# Mutating a minibinder against cyanophycinase

The target is cyanophycinase from Thermaceae: MKRNRIVLLGGQILTGEEIEPTEFPELETFRRQAARWEGPENVLVLRNARLENGSYSERLDYLLLKRDAIEALGTGTLSIEGFVSSGLER

The starting minibinder is: QPPRPPKIALLWRKRGNLVIVTVQPDPDDPDRFRITGYESTDPDAQGTLEEYNRKADEIIDDFFSDN

Here is the predicted structure of the unmutated complex.
Amino acid sequence: MKRNRIVLLGGQILTGEEIEPTEFPELETFRRQAARWEGPENVLVLRNARLENGSYSERLDYLLLKRDAIEALGTGTLSIEGFVSSGLER
Amino acid sequence: QPPRPPKIALLWRKRGNLVIVTVQPDPDDPDRFRITGYESTDPDAQGTLEEYNRKADEIIDDFFSDN
């Protein structure tokens, strides 16, 4: 099931729709270029992702995150007018 | 005209520092990505895109490796 995620790491707030790595269209290109293909299991893939930095945001079609870099992970969406209620997990 | 390349970023930690790398499909090689951006919290991580692209395979492989 796809979920809207809120991710905290390194002073950044990241949002996007979580997809399975196998749903990422460019996965096989990365596997051909990267010799160590066991890595994708430890990756969170966000589609239509957004990086938030206080004053502005940057949008990405795909954002791949190493799971061990994540400080907090929750479900929900983020807006300037207020946070949508969500649970954060470590 | 060709479709717009997707905006893709990889984000991980390298020796305690955050690294974010943006890539796009390499127009000369459909089996590879080219680095279009590199940012890190490491103050010693200074380089040009040309330098990063000479090591693109190592950088992308580092993202997928277990550290």

All structures and outcomes here are computed predictions, plausible but untested by experiment.

## Valine 23 to phenylalanine, alanine 56 to serine

What happens when the binder's Val23, which grazes target Phe30, becomes phenylalanine, and its Ala56, which grazes target Gln33, becomes serine?

Predicted binding is about the same, so the starting design remains the parent, the design on which mutants are built. The new ring rests against target Phe30, while the serine hardly reaches the target. There seems to be room for a larger hydrophobic residue at 23.

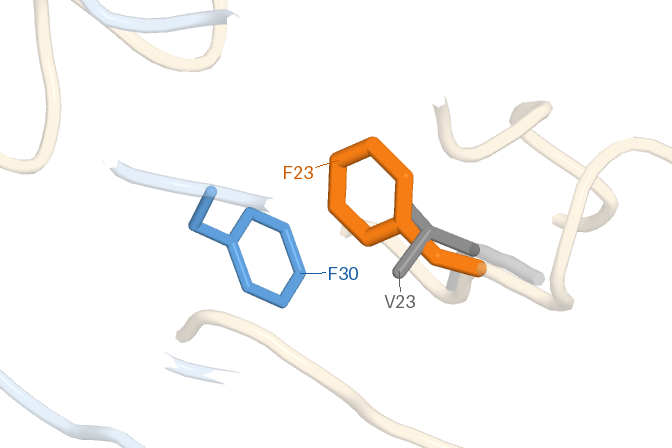
Valine 23 to phenylalanine beside target Phe30, with the old side chain gray, the new one orange and target residues blue. These views use one predicted model apiece and draw its polar contacts as dashes; the description keeps to bonds found in a majority of the models.

## Aspartate 57 to lysine

Binder Asp57 hydrogen-bonds to target Gln33. What does reversing its charge do?

The mutant is predicted to bind about as well as the parent, which stays. Lysine only brushes target Gln33 and Ala34, suggesting that the hydrogen bond is dispensable.

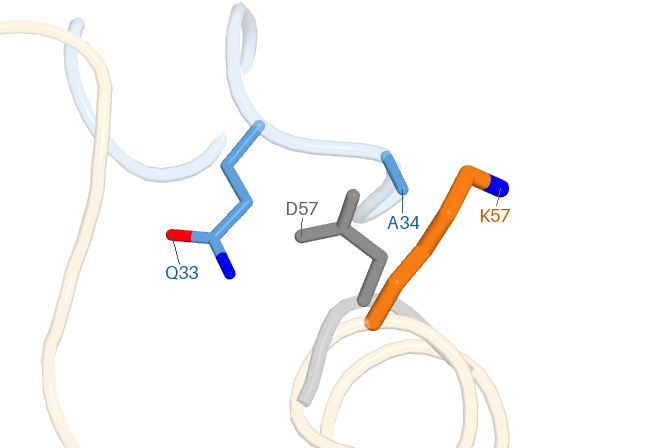
Aspartate 57 to lysine, with target Gln33 and Ala34.

## Valine 23 to aspartate

How does aspartate fare in place of binder Val23, at the fringe of target Phe30?

It is predicted to bind far worse and is dropped. Asp23 finds no lasting target contact, and binder Leu18 leaves target Leu9. These small changes hardly explain so large a loss; a charge in a hydrophobic spot may disturb the binder's fold.

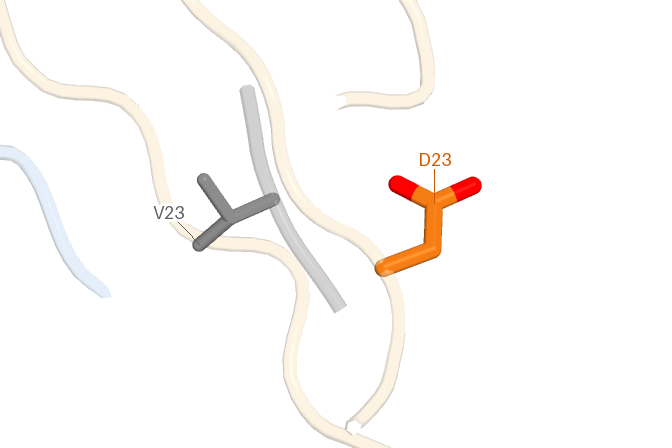
Valine 23 to aspartate, with the old binder laid onto the new pose and no target residue near enough to draw.

## Leucine 11 to isoleucine, phenylalanine 33 to methionine

Binder Leu11, on the first strand, touches target Leu9 and Leu65, while binder Phe33 meets target Glu26, Thr29 and Phe30. What comes of isoleucine and methionine here?

The pair is predicted to strengthen binding and becomes the parent. Ile11 keeps the backbone hydrogen bonds to target Leu64 and Lys66 and also reaches target Leu14 and Leu63; Met33 retains the ring's partners. A fuller fit among the leucines may be the reason, though neither mutation is tested alone.

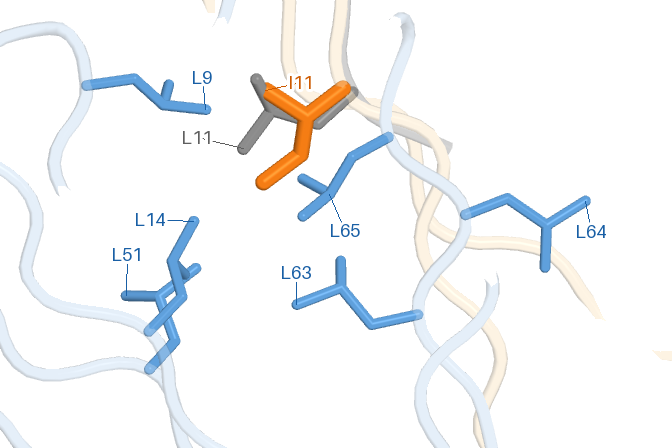
Leucine 11 to isoleucine among target Leu9, Leu14, Leu63 and Leu65.

## Leucine 10 to methionine, phenylalanine 64 to valine

Binder Leu10 and Phe64 both lie against target Phe30 and Leu64, and the ring also meets target Ala34 and Trp37. What if they become methionine and valine?

Little changes in predicted binding, and the parent is kept. Both positions lose target Leu64, and valine also loses target Phe30. The contacts do not explain why this is tolerated.

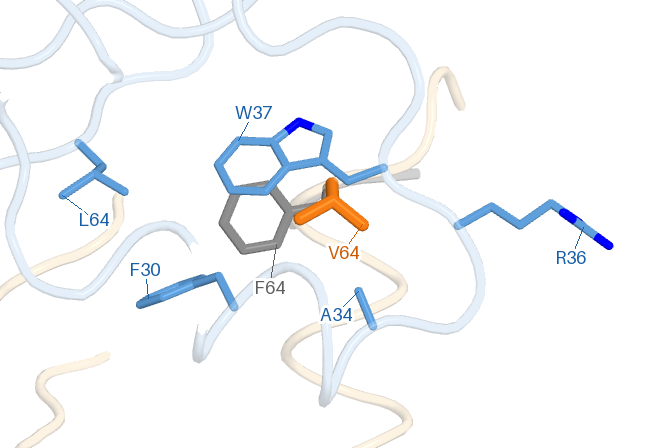
Phenylalanine 64 to valine, with target Phe30, Ala34, Trp37 and Leu64.

## Arginine 13 to isoleucine, threonine 22 to arginine

Binder Arg13 touches target Ala69 and forms a salt bridge with target Glu71, whereas binder Thr22 has no regular target partner. What follows from isoleucine at 13 and arginine at 22?

This mutant is predicted to bind better and is carried forward. Ile13 sits against target Leu9 and Ala69, and Arg22 pairs with target Glu58. Trading one salt bridge for another while adding hydrophobic contact probably helps, but the credit cannot be divided.

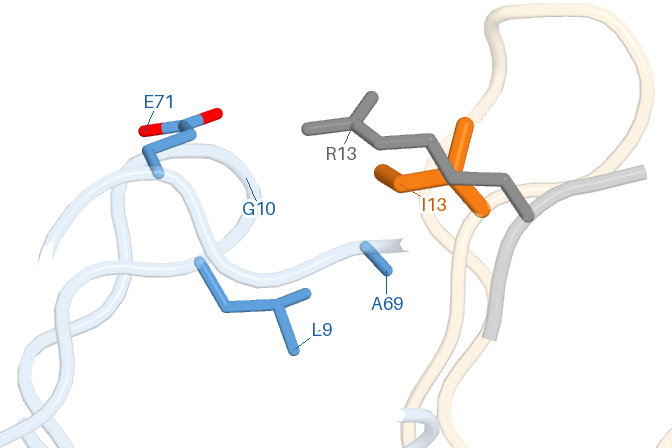
Arginine 13 to isoleucine, with target Leu9, Ala69 and Glu71.

## Isoleucine 11 to valine, glutamate 39 to glutamine

Binder Ile11 now touches target Leu9, Gln12, Leu14, Leu63 and Leu65, and binder Glu39 hydrogen-bonds to target Tyr56. How do valine and glutamine compare?

They leave predicted binding about level, so the parent stands. Valine's side chain keeps only target Leu9 and Leu65, and glutamine loses the hydrogen bond. The backbone pairing at 11 survives, and may matter more than the extra reach.

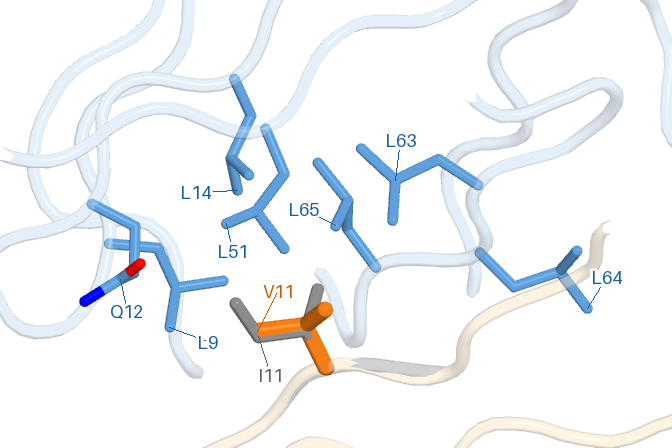
Isoleucine 11 to valine, with target Leu9, Gln12, Leu14, Leu63 and Leu65.

## Aspartate 62 to glutamate, phenylalanine 63 to asparagine

In the binder's helix, Asp62 pairs with target Arg36, and Phe63 nestles against target Val43, Leu64, Leu65 and Lys66. What do glutamate and asparagine do there?

They are predicted to weaken binding and are not kept. Each merely skims target Lys66. Losing the ring's hydrophobic packing is a likely cause, although the broken salt bridge may contribute.

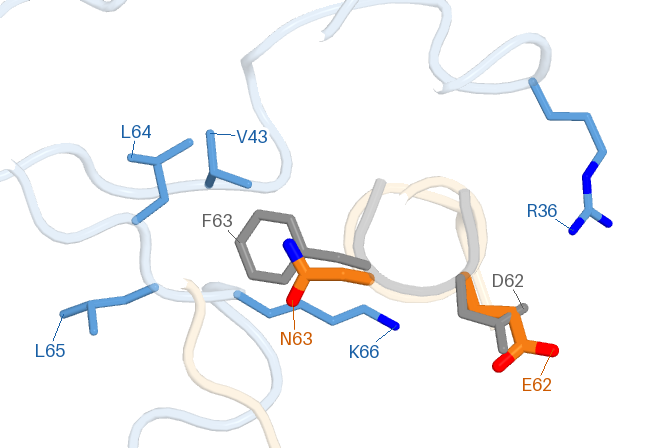
Aspartate 62 to glutamate and phenylalanine 63 to asparagine, with target Arg36, Val43, Leu64, Leu65 and Lys66.

## Proline 6 to isoleucine, phenylalanine 63 to tyrosine

What if binder Pro6, against target Asp61, becomes isoleucine, while binder Phe63, against target Val43 and Leu64 through Lys66, becomes tyrosine?

The mutant is predicted to bind worse and is set aside. Ile6 adds contact with target Tyr62. Tyr63 hydrogen-bonds to the target backbone from Leu64 through Lys66 but stops packing against Leu65. Those bonds may not repay the cost of burying a hydroxyl, though the proline's loss could also matter.

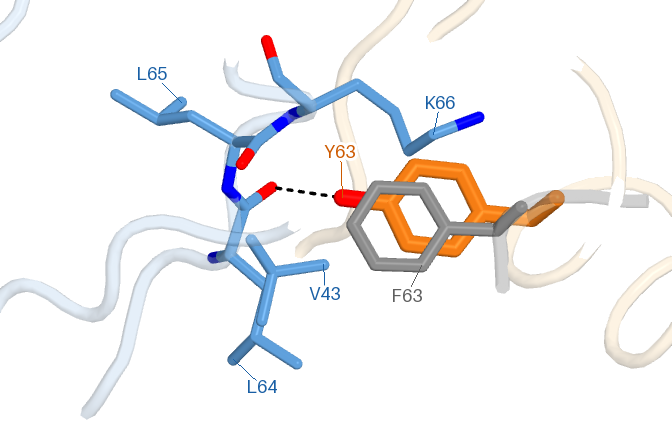
Phenylalanine 63 to tyrosine, with target Val43, Leu64, Leu65 and Lys66.

## Proline 5 to valine, aspartate 61 to tyrosine

Binder Pro5 grazes target Asp61. The binder's own Asp61 lies along target Ala34, Ala35 and Arg36, bonding to that loop's backbone and pairing with the arginine. What changes with valine at 5 and tyrosine at 61?

Predicted binding holds steady, and the parent remains. Valine stays as peripheral as proline, and tyrosine touches only target Ala34. The aspartate's polar bonds apparently bring little net benefit.

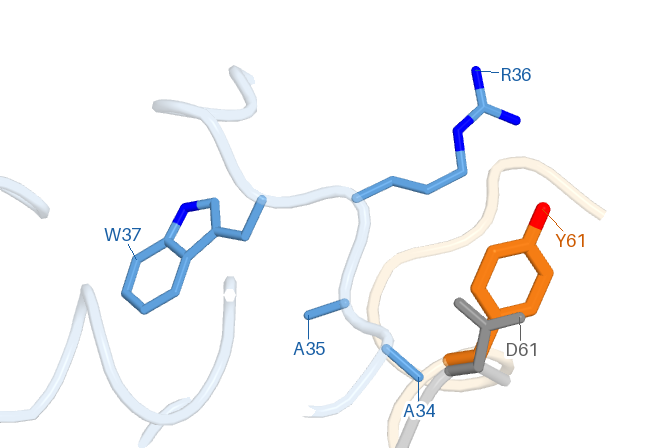
Binder aspartate 61 to tyrosine, with target Ala34, Ala35, Arg36 and Trp37.

## Alanine 9 to phenylalanine, phenylalanine 63 to tyrosine

Binder Ala9 touches target Leu60. How does phenylalanine there combine with tyrosine in place of binder Phe63, beside target Val43 and Leu64 through Lys66?

The combination is predicted to weaken binding and is discarded. Phe9 adds target Leu51 and Glu58, while Tyr63 bonds to the backbone of target Leu64 and packs only against target Lys66. Tyrosine is again a suspect, though the added bulk at 9 cannot be cleared.

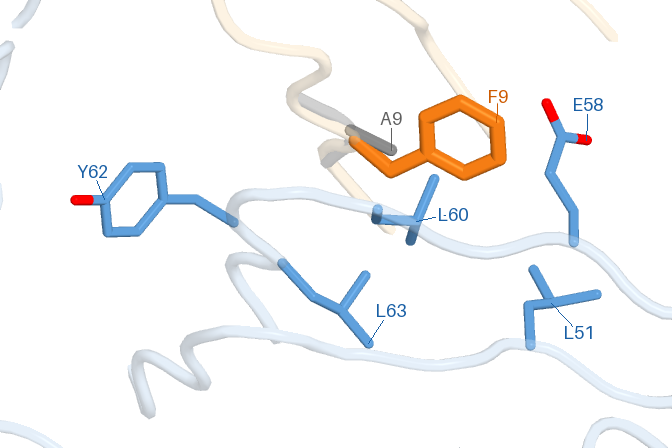
Alanine 9 to phenylalanine, with target Leu51, Glu58 and Leu60.

## Aspartate 31 to glutamine, aspartate 61 to leucine

Binder Asp31 and Asp61 form salt bridges with target Arg32 and Arg36, respectively. What happens when neutral glutamine and leucine replace them?

The mutant is predicted to bind much like the parent, which is retained. Gln31 hydrogen-bonds to target Arg32, and Leu61 leans on target Ala34 and Arg36. Neither salt bridge seems essential, perhaps because water competes for these charges.

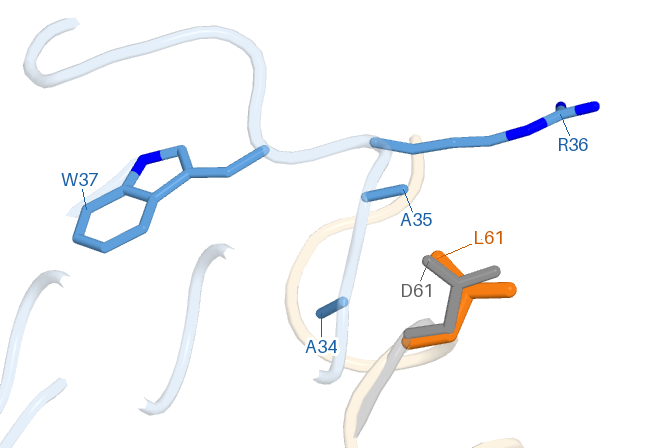
Binder aspartate 61 to leucine, with target Ala34, Ala35, Arg36 and Trp37.

## Lysine 7 to leucine

Binder Lys7 lies against target Leu60 and bonds through its backbone to target Asp61 and Tyr62. Does leucine make a difference?

No real change in binding is predicted, and the parent stays. Leucine makes the same contacts, which evidently need no positive charge.

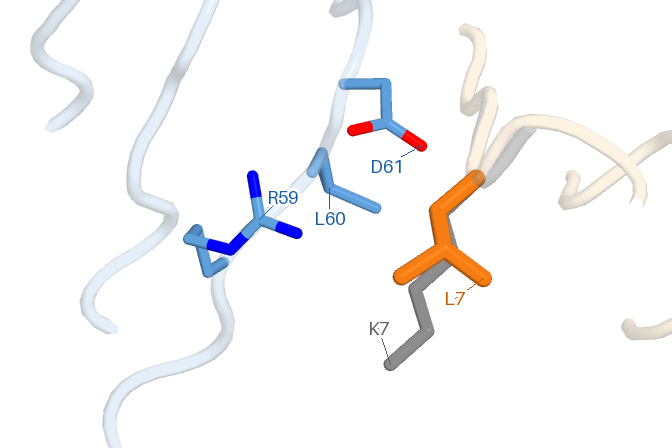
Lysine 7 to leucine, with target Arg59, Leu60 and Asp61.

## Proline 6 to arginine

What does arginine do in place of binder Pro6, a loop residue resting on target Asp61?

Binding is predicted to be similar, so proline stays. Arginine extends to target Pro25 and Tyr62 and forms a salt bridge with target Glu26. The cost of ordering a flexible side chain may cancel these gains.

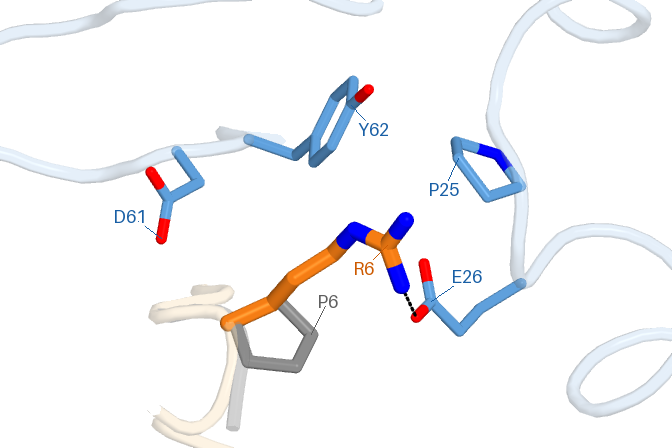
Proline 6 to arginine, with target Pro25, Glu26, Asp61 and Tyr62.

## Aspartate 61 to serine

Binder Asp61 pairs with target Arg36 and hydrogen-bonds to the target backbone at Ala35 and Arg36. How does serine fare?

Serine is predicted to strengthen binding, and this mutant becomes the parent. Ser61 keeps the bonds to the backbone, while binder Glu58 picks up a salt bridge to target Arg36. Serine may secure those bonds without the cost of stripping water from a charge; tyrosine and leucine shed the charge too, but lose the bonds.

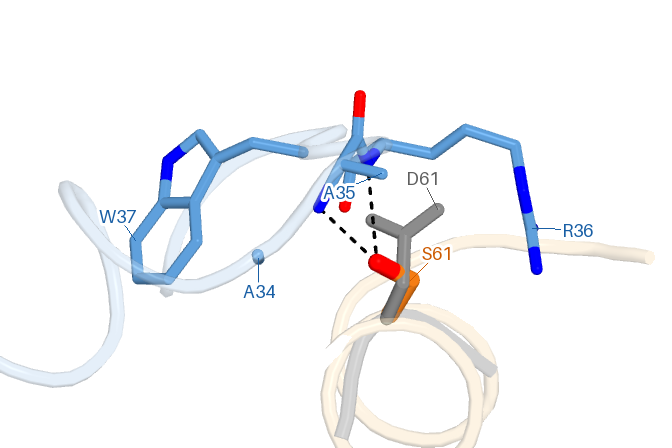
Binder aspartate 61 to serine, with target Ala34, Ala35, Arg36 and Trp37.

## Arginine 22 to asparagine, phenylalanine 63 to tyrosine

Binder Arg22 engages target Tyr56 and Glu58, and binder Phe63 still covers target Val43 and Leu64 through Lys66. What results from asparagine and tyrosine?

The mutant is predicted to bind worse, leaving the parent in place. Asn22 scarcely reaches target Glu58 and Leu60. Tyr63 bonds to the target backbone but gives up packing against target Val43 and Leu65. Either loss could be responsible.

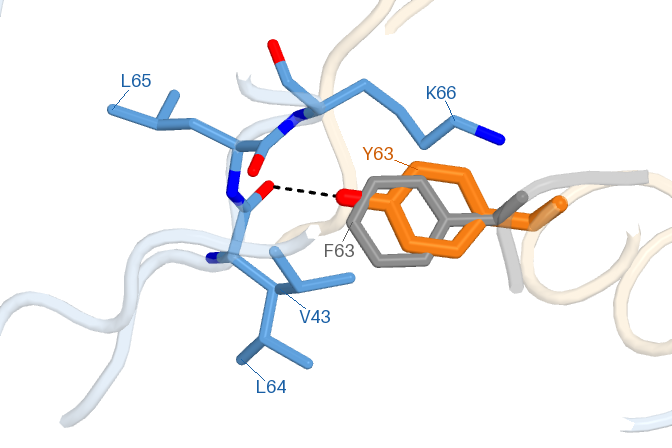
Phenylalanine 63 to tyrosine, with target Val43, Leu64, Leu65 and Lys66.

## Phenylalanine 63 to glycine, serine 65 to histidine

What if binder Phe63, on the target patch around Val43 and Leu64, becomes glycine, and binder Ser65, which touches target Arg36 and Glu38, becomes histidine?

These mutations are predicted to weaken binding and are left behind. Glycine has only faint contact with target Lys66, and histidine touches target Arg36 without serine's hydrogen bond. The missing ring is the likelier cause, and glycine may also loosen the helix.

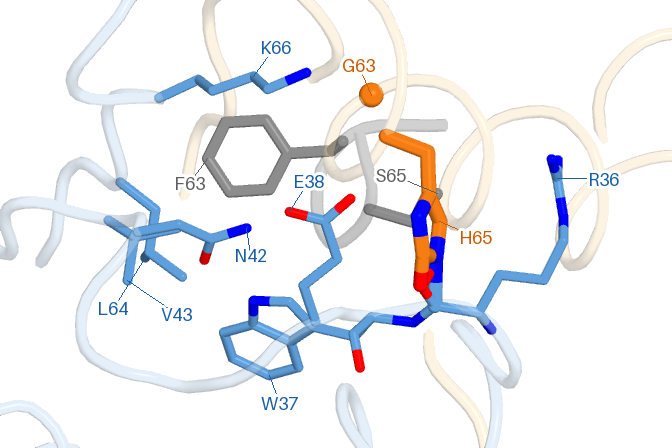
Phenylalanine 63 to glycine and serine 65 to histidine, with target Arg36, Glu38, Val43, Leu64 and Lys66.

## Arginine 4 to isoleucine

Binder Arg4 forms a salt bridge with target Asp61. What is the effect of isoleucine?

Predicted binding hardly moves, and the parent is unchanged. Isoleucine makes no lasting target contact, so this bridge near the chain's end probably contributes little.

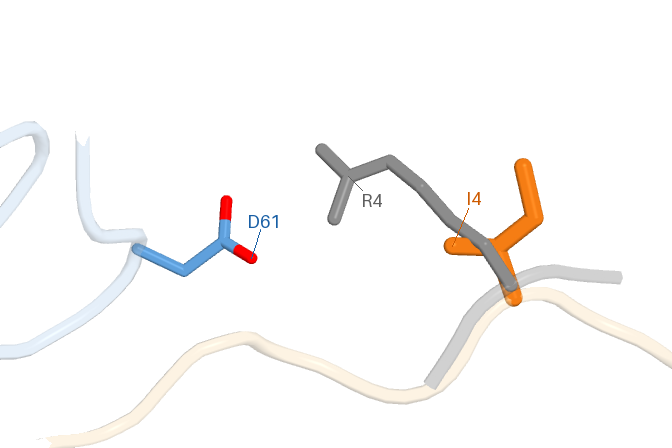
Arginine 4 to isoleucine, with target Asp61.

## Methionine 33 to leucine

How does leucine compare with binder Met33, which lies against target Glu26, Thr29 and Phe30?

The two are predicted to bind about equally, and methionine is kept. Leucine loses target Glu26 but holds Thr29 and Phe30, along with the backbone's bond to target Gln33. Several hydrophobic shapes appear to fit.

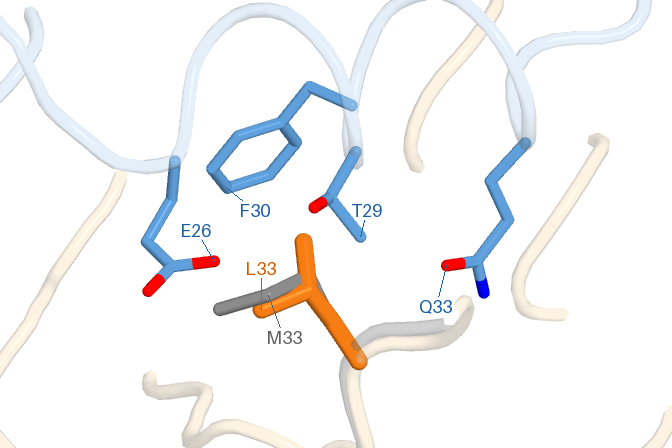
Methionine 33 to leucine, with target Glu26, Thr29, Phe30 and Gln33.

## What does this target want from a binder?

The best design carries leucine 11 to isoleucine, arginine 13 to isoleucine, threonine 22 to arginine, phenylalanine 33 to methionine and aspartate 61 to serine. It is predicted to bind far better than the start, with a confidently modelled interface.

Its sequence is: QPPRPPKIALIWIKRGNLVIVRVQPDPDDPDRMRITGYESTDPDAQGTLEEYNRKADEIISDFFSDN

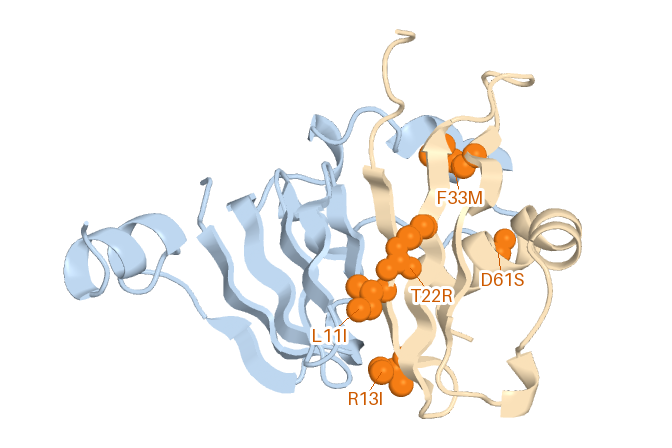
The final complex, with the target pale blue, the binder pale orange and side chains that differ from the start as orange spheres.

The predictions favor a binder strand whose backbone, at residues 7, 9 and 11, pairs with the target's from Asp61 to Lys66. Branched hydrophobic side chains at binder 11 and 13 suit the surface around target Leu9, and arginine at 22 complements target Glu58, though these gains all come from paired mutations. Binder positions 23 and 33 suit hydrophobic residues facing target Phe30.

On the binder's helix, the predictions favor a small, neutral hydrogen-bonding residue at 61, beside target Ala35 and Arg36, and phenylalanine at 63, against target Val43, Leu64 and Leu65. Every mutant replacing that phenylalanine, even with tyrosine, is predicted to bind worse, although each carries a second mutation. The clearest thing to avoid is aspartate at binder 23, while adding or removing salt bridges from binder loop positions 4, 6 and 31 makes little predicted difference.